User: The target is 5-carboxymethyl-2-hydroxymuconate isomerase from Hyphomicrobiales: MEPEIDLRAIVDAVHRSAVDSDLFKIGGIRVRTLKHEIYKVADGNPENAFLHVRVAILEGRSVPDREKLGNMTIEAVDKLLAKARAKRGIALSVEVGEIDHNMSLKRNTLHSQGSAA

The starting binder is an antibody Fv: VH: QVQLLQSGAELVRPGSSVKISCKASGYTDTNFSIHWVKQRPGQGLEWIGQIEVKFGYTHYNGNFRDKATLTADKSSSTAYMHLSSLTSEDSAVYFCARFDRLYPSENYWGQGTLVTVSA VL: DIQMTQSPASLSVSVGETVTITCRASENIDGELIWYQQKQGKSPQLLVYAASNLADGVPSRFSGSGSGTQYSLKINSLQSEDFGSYYCQHYDMGVVTFGAGTKLEIK

This is the structural model for those sequences.
């Protein structure tokens, strides 16, 4: 089935935005999806859809930096919704939140750079 | 194929300013940053700063914050660097470059722009 | 901010010799290190990325190694086309830092 919204492309776009924001160590980036099976959007029309991206970043970045991350993310995702938007109403939102530095513990062996795309 | 084409050599007087350009072509319509790098004759590479072309976000090496101003025109995919209050210390080749943190094999350099500051 | 200390500043060597160039980072950079070669009058060219991966078209006589704060570029059986300048680079958190460079000259 060819979905109107390509979730793999969404994951790739969000990941790319996080990399390009220069606000993450690459080895610390994790993107995942959650699909909701039961929902009601706006006026309740069953054709309505929503997509919400929550970005969590360590505290200590400035407000302008967090605004950059949000703007880059929503722009990248929005580009992927043209096909679906032509057929239905879609609510798109991006939220940037902070992680308390002292409550963020990591042990990481992930590689930070890959081969040519 | 991505290409970065820089404006031509500049011969300028001390105290003046200069604006050089870097036009990106062949890219796949994704967001990217253009970095600027200074190299004096016989010397090493010195990072000046970067600009994200679509939104105009910048980050500067502190040594260049009072010397260089980075701007971009997203409609033409062109980045600009304005150098002010020129002295002989500003005589150098200036490169623009794209550095892809995830896929460094996608790194591209412009051909360089020679700026000569001469009385 | 992260400092990259590259050594030696210059080497005078003969064709056929093996050379090693080092870069030390002021803190752990987790292998996010790039090596460039630059011929006089030309733009830098990618040699090695992620500390140890050779870029496409780079001869196998080049190799990169290292982890943490210590990184090396090794050139086995040096050829005449290998003379020039070499730079390490780190790019993280919006900041790019170059090593001071190593000029590799014919003896």
């Amino acid at each position: 089935m060819e979905p109107e919204i390509d979730l793999r492309a969404i994951v790739d776009a969000v990941h790319r935005s996080a990399v390009d924001s220069d606000l993450f160590k690459i080895g610390g980036i994790r993107v995942r999806t959650l699909k909701h099976e039961i929902y009601k959007v706006a006026d309740g029309n069953p054709e309505n859809a929503f997509l919400h991206v929550r970005v969590a970043i360590l505290e200590g970045r400035s407000v302008p930096d967090r605004e950059k991350l949000g703007n880059m993310t929503i722009e990248a995702v929005d580009k992927l919704l043209a096909k679906a938007r032509a057929k239905r109403g879609i609510a798109l939102s991006v939220e940037v939140g902070e992680i308390d530095h002292n409550m963020s513990l990591k042990r990481n062996t992930l590689h930070s750079q890959g081969s040519a795309a | 194929q991505v290409q970065l084409l820089q404006s031509g050599a500049e011969l300028v007087r001390p105290g003046s300013s200069v604006k050089i350009s870097c036009k990106a072509s062949g890219y796949t319509d994704t967001n990217f940053s253009i970095h600027w790098v200074k190299q004096r004759p016989g010397q090493g590479l010195e990072w000046i700063g970067q600009i994200e072309v679509k939104f105009g976000y910048t980050h500067y090496n502190g040594n260049f914050r009072d010397k260089a101003t980075l701007t971009a025109d997203k409609s033409s995919s062109t980045a600009y660097m304005h150098l002010s209050s020129l002295t002989s210390e500003d005589s150098a080749v200036y490169f623009c470059a794209r550095f892809d943190r995830l896929y460094p094999s996608e790194n591209y350099w412009g051909q360089g722009t020679l700026v000569t500051v001469s009385a | 901010d992260i400092q990259m200390t590259q050594s030696p500043a210059s080497l005078s060597v003969s064709v056929g010799e093996t050379v090693t160039i080092t870069c030390r980072a002021s803190e752990n950079i987790d292998g996010e290190l790039i090596w460039y070669q630059q011929k006089q009058g030309k733009s830098p060219q990618l040699l090695v990325y992620a500390a140890s991966n050779l870029a496409d078209g780079v001869p196998s006589r080049f190799s990169g190694s290292g982890s943490g704060t210590q990184y090396s570029l090794k050139i086995n059986s040096l050829q005449s086309e290998d003379f020039g300048s070499y730079y390490c680079q780190h790019y993280d958190m919006g900041v790019v830092t170059f090593g001071a460079g190593t000029k590799l000259e014919i003896k």

Where does it sit?

Expert: It covers the target's H15 to I26 stretch, a helix bearing K68, N71, M72 and E75, and the C-terminal tail. Binder residues carry H: for heavy chain or L: for light, target residues have no prefix, and numbering is sequential along each chain. Every structure and effect described here is a computational estimate, not a measurement.

User: What about Y to S at position H:103, E to I at H:106 and G to Y at L:94?

Expert: This step is predicted to be strongly deleterious. H:Y103 lies against G114, S115 and A116, a surface serine probably cannot cover. The variant cannot be placed reliably, so its contacts are unknown.

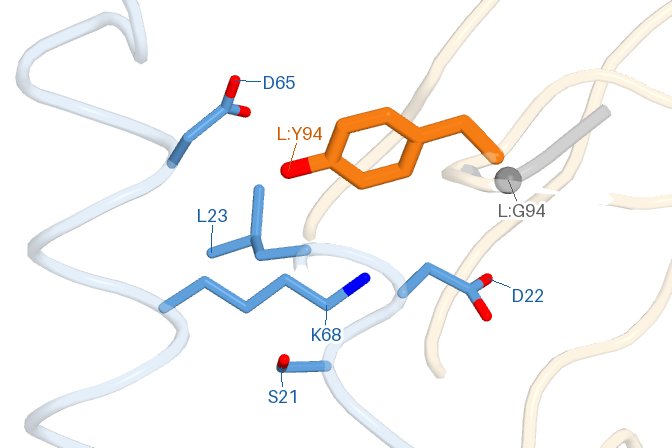
G to Y at L:94 near D22 and K68, with the old side chain gray, the new orange and target residues blue. Here and below, any dashes link polar atoms that lie close in one sampled model; some don't hold up in repeat predictions, and the text doesn't count them.

User: And Y to F at position H:57, I to G at L:34 and D to E at L:92?

Expert: That is a poorer predicted binder. H:F57 still meets K68 but, lacking the hydroxyl, loses the hydrogen bond to N71. L:E92 only rests against K25, whose salt bridge passes to L:D30.

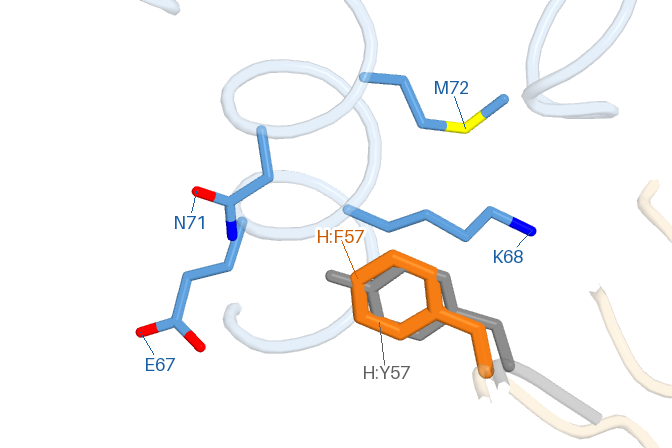
Y to F at H:57, beside K68 and N71.

User: What does Y to W at position L:49 do?

Expert: It is predicted to be beneficial and becomes the baseline, the design later steps build on. This framework tyrosine only grazes G114 and S115. Tryptophan packs against them, plausibly because its broader ring suits the exposed backbone of small residues.

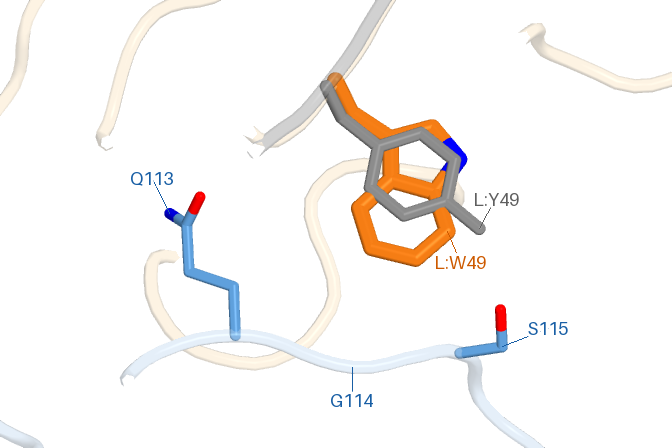
Y to W at L:49, with Q113, G114 and S115.

User: How about Y to F at position H:103, G to P at L:31 and W to H at L:49?

Expert: The combination is predicted to be deleterious. The binder shifts, and although L:P31 reaches H111, both H:103 and L:49 lose their packing against the tail.

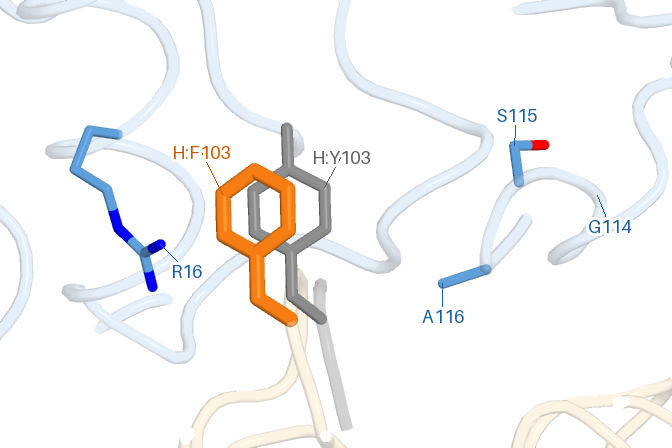
Y to F at H:103, with R16 and G114 to A116.

User: And Y to K at position L:91?

Expert: This substitution gives a poorer predicted binder. Tyrosine both hydrogen-bonds to D22 and lies against it, whereas lysine forms a salt bridge. A flexible charge apparently cannot replace the ring's fit.

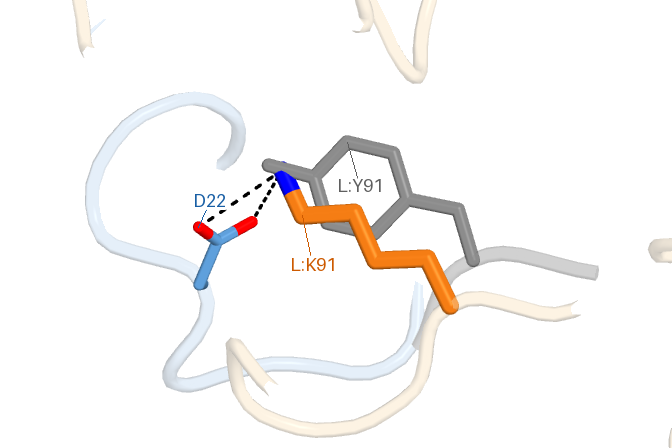
Y to K at L:91, beside D22.

User: What about N to H at position H:31, F to P at H:55 and Y to F at H:57?

Expert: They are predicted to be highly deleterious, leaving no dependable placement. The original residues all touch the helix spanning K68 to E75. Proline removes an aromatic ring and may distort CDR-H2, though its effect is not isolated.

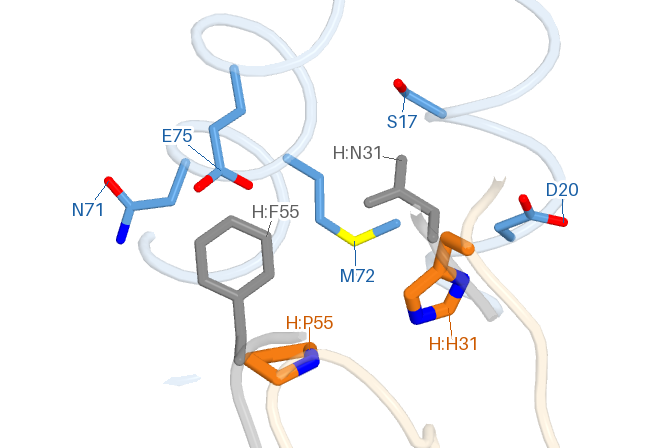
N to H at H:31 and F to P at H:55, near N71, M72 and E75.

User: And Y to N at position H:103, G to N at L:31 and M to K at L:93?

Expert: The result is a poorer predicted binder. H:N103 gives up the tail, and L:K93 loses methionine's hydrophobic contact with L23. Position L:31 skims Q113 either way.

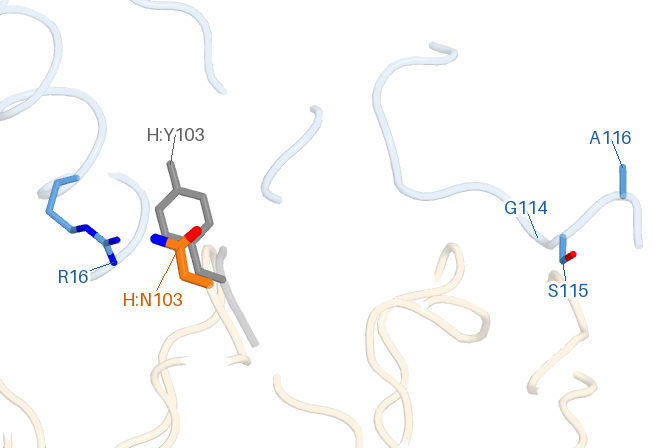
Y to N at H:103, with R16 and G114 to A116.

User: What happens with L to I at position H:102?

Expert: It is predicted to be deleterious. Leucine nestles against H15 and I26, with a backbone hydrogen bond to G114. Isoleucine touches V19 instead, suggesting that branching matters here as well as hydrophobicity.

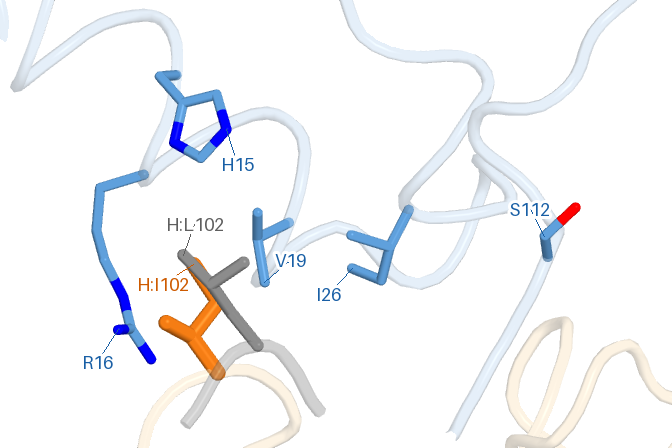
L to I at H:102, among H15, V19 and I26.

User: And R to W at position H:101, Y to F at H:103 and E to V at H:106?

Expert: This is a far poorer predicted binder. H:R101 pairs with D22 and hydrogen-bonds to the V19 and F24 backbone, a network tryptophan fails to reproduce. The other substituted positions lose their tail contacts.

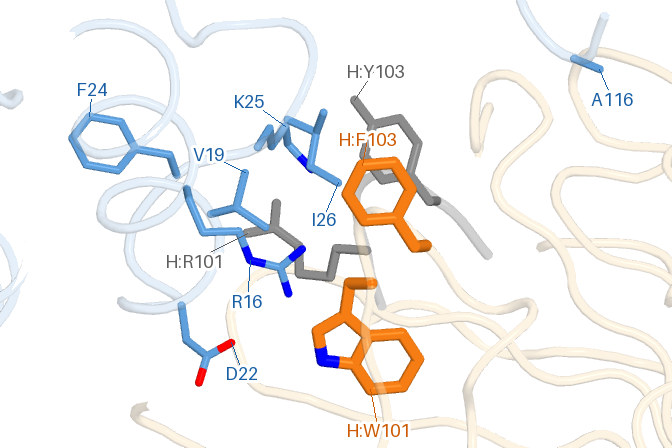
R to W at H:101 and Y to F at H:103, with R16, D22 and I26.

User: How about T to D at position H:28, E to R at H:52 and A to K at L:55?

Expert: The step is predicted to be beneficial, and all three join the baseline. H:E52 has no stable contact, whereas arginine salt-bridges to D20, hydrogen-bonds to its backbone and lies against M72. H:D29 also pairs with K79. Since H:D28 and L:K55 make no lasting contact, arginine is the likeliest contributor, though it is not tested alone.

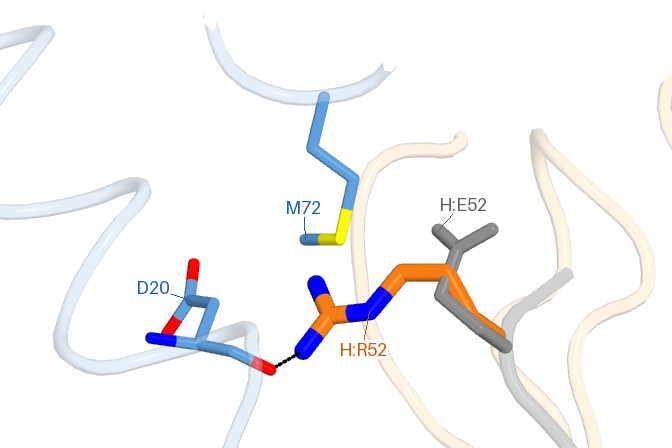
E to R at H:52, beside D20 and M72.

User: And Y to K at position L:91, D to E at L:92 and V to T at L:95?

Expert: Together they are predicted to be deleterious. L:E92 preserves the K25 salt bridge and L:95 stays off the target, so suspicion falls on again trading tyrosine's fit against D22 for a charge pair.

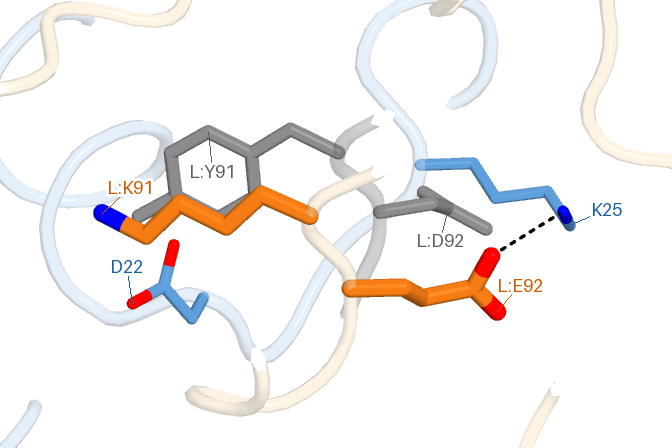
Y to K at L:91 and D to E at L:92, with D22 and K25.

User: What about F to K at position H:55, L to S at H:102 and S to G at H:105?

Expert: That makes a much poorer predicted binder, with no trustworthy placement. H:F55 covers M72 and E75, while H:L102 meets H15, R16 and I26. Polar replacements probably sacrifice that packing, and glycine may loosen CDR-H3.

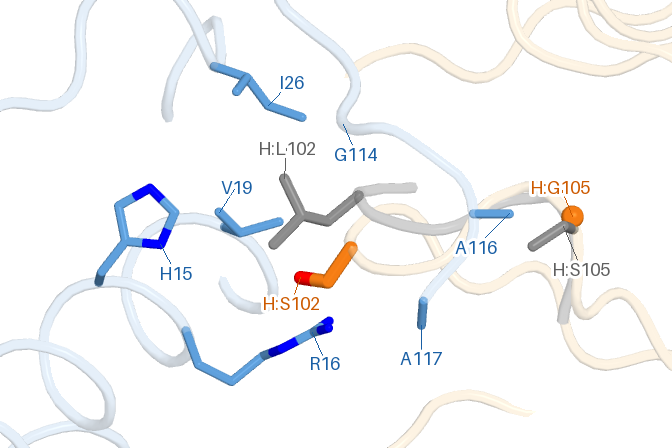
L to S at H:102 and S to G at H:105, overlaid on the earlier pose near H15, R16 and I26.

User: And L to Y at position L:33, D to E at L:92 and V to T at L:95?

Expert: This is a better predicted binder and the new baseline. The K25 salt bridge persists, while neither L:Y33 nor L:T95 steadily touches the target. Elsewhere, H:R101 gains packing with V19, and L:E32 moves from S112 to I26. The benefit may be indirect, as the contacts do not reveal its source.

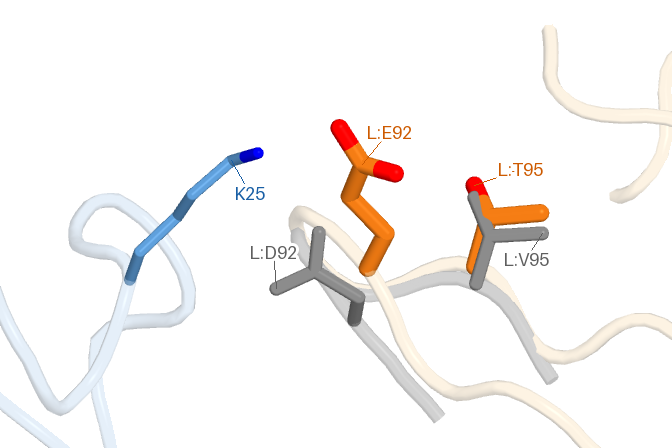
D to E at L:92 and V to T at L:95, with K25.

User: How about D to G at position H:100, R to L at H:101 and E to Q at L:32?

Expert: The predicted effect is severely deleterious. H:100 loses its salt bridge to R16, H:L101 keeps only V19 packing, and L:Q32 leaves I26. The binder shifts, and a new pairing of H:E106 with R16 apparently cannot compensate.

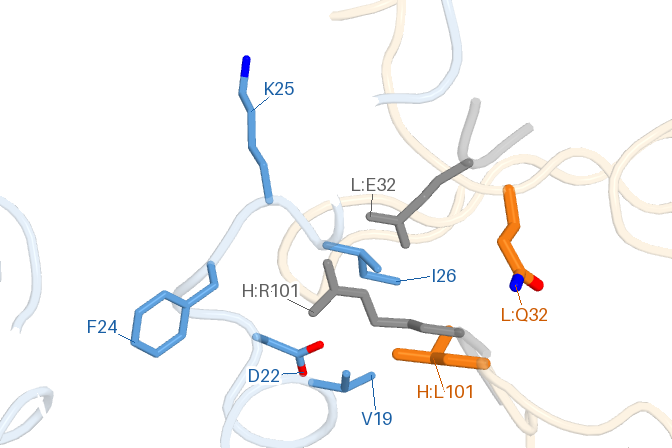
R to L at H:101 and E to Q at L:32, near V19, D22 and I26.

User: And F to H at position H:55, D to S at H:100 and Y to F at L:91?

Expert: A far poorer predicted binder results, and its position is uncertain. The step removes the phenyl ring against M72, the charge facing R16 and the hydroxyl available to D22. Any of these could matter.

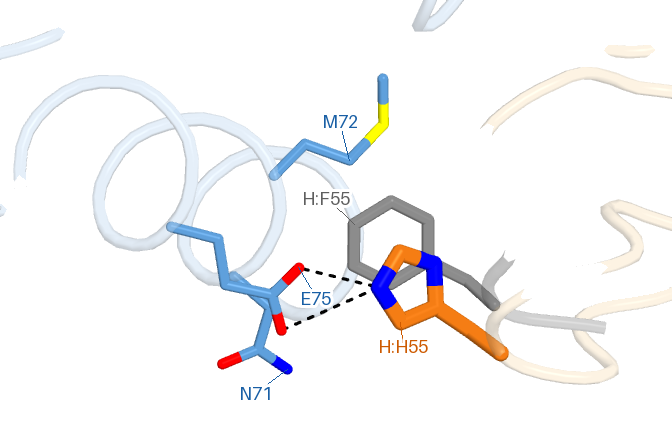
F to H at H:55, with N71, M72 and E75.

User: What about R to L at position H:52, Y to F at H:103 and G to S at L:94?

Expert: These are predicted to be deleterious. Leucine retains M72 but loses the bonds to D20, which may outweigh the new hydrogen bond from L:S94 to K68. Position H:103 only brushes R16 before and after.

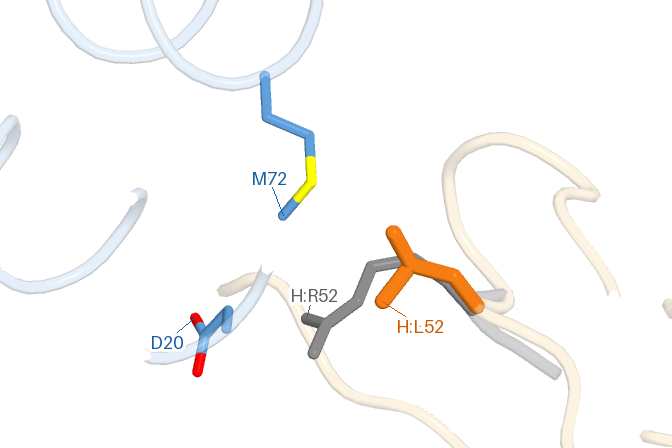
R to L at H:52, beside D20 and M72.

User: Which design is best overall?

Expert: The baseline carrying H:D28, H:R52, L:Y33, L:W49, L:K55, L:E92 and L:T95 is a far better predicted binder than the start, with moderate confidence in its modelled interface: VH: QVQLLQSGAELVRPGSSVKISCKASGYDDTNFSIHWVKQRPGQGLEWIGQIRVKFGYTHYNGNFRDKATLTADKSSSTAYMHLSSLTSEDSAVYFCARFDRLYPSENYWGQGTLVTVSA VL: DIQMTQSPASLSVSVGETVTITCRASENIDGEYIWYQQKQGKSPQLLVWAASNLKDGVPSRFSGSGSGTQYSLKINSLQSEDFGSYYCQHYEMGTVTFGAGTKLEIK

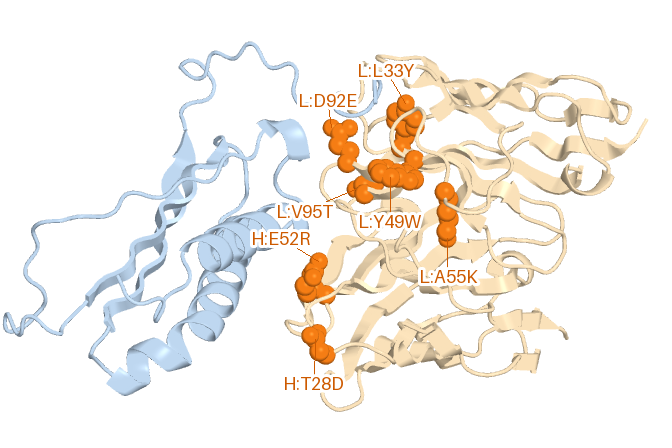
The final complex, with the target pale blue, the binder pale orange and changed side chains as orange spheres.

User: What does this target want from a binder?

Expert: The predictions favor a CDR-H3 with an acid at H:100 for R16, arginine at H:101 for D22 and nearby backbone, and leucine at H:102 against H15, V19 and I26. Around it, they favor arginine at H:52 for D20, tyrosine at L:91 for D22, an acid at L:92 for K25 and a hydrophobic residue at L:93 for L23. Aromatics at H:55 and H:57 suit the helix. Tryptophan at L:49 is predicted to help on its own, although its tail packing is not among the final design's main contacts.

The clearest things to avoid are lysine at L:91 and isoleucine at H:102, each tested singly. Grouped substitutions also argue, less directly, against removing the charges at H:52, H:100 and H:101, or replacing H:F55, H:Y57 or H:Y103.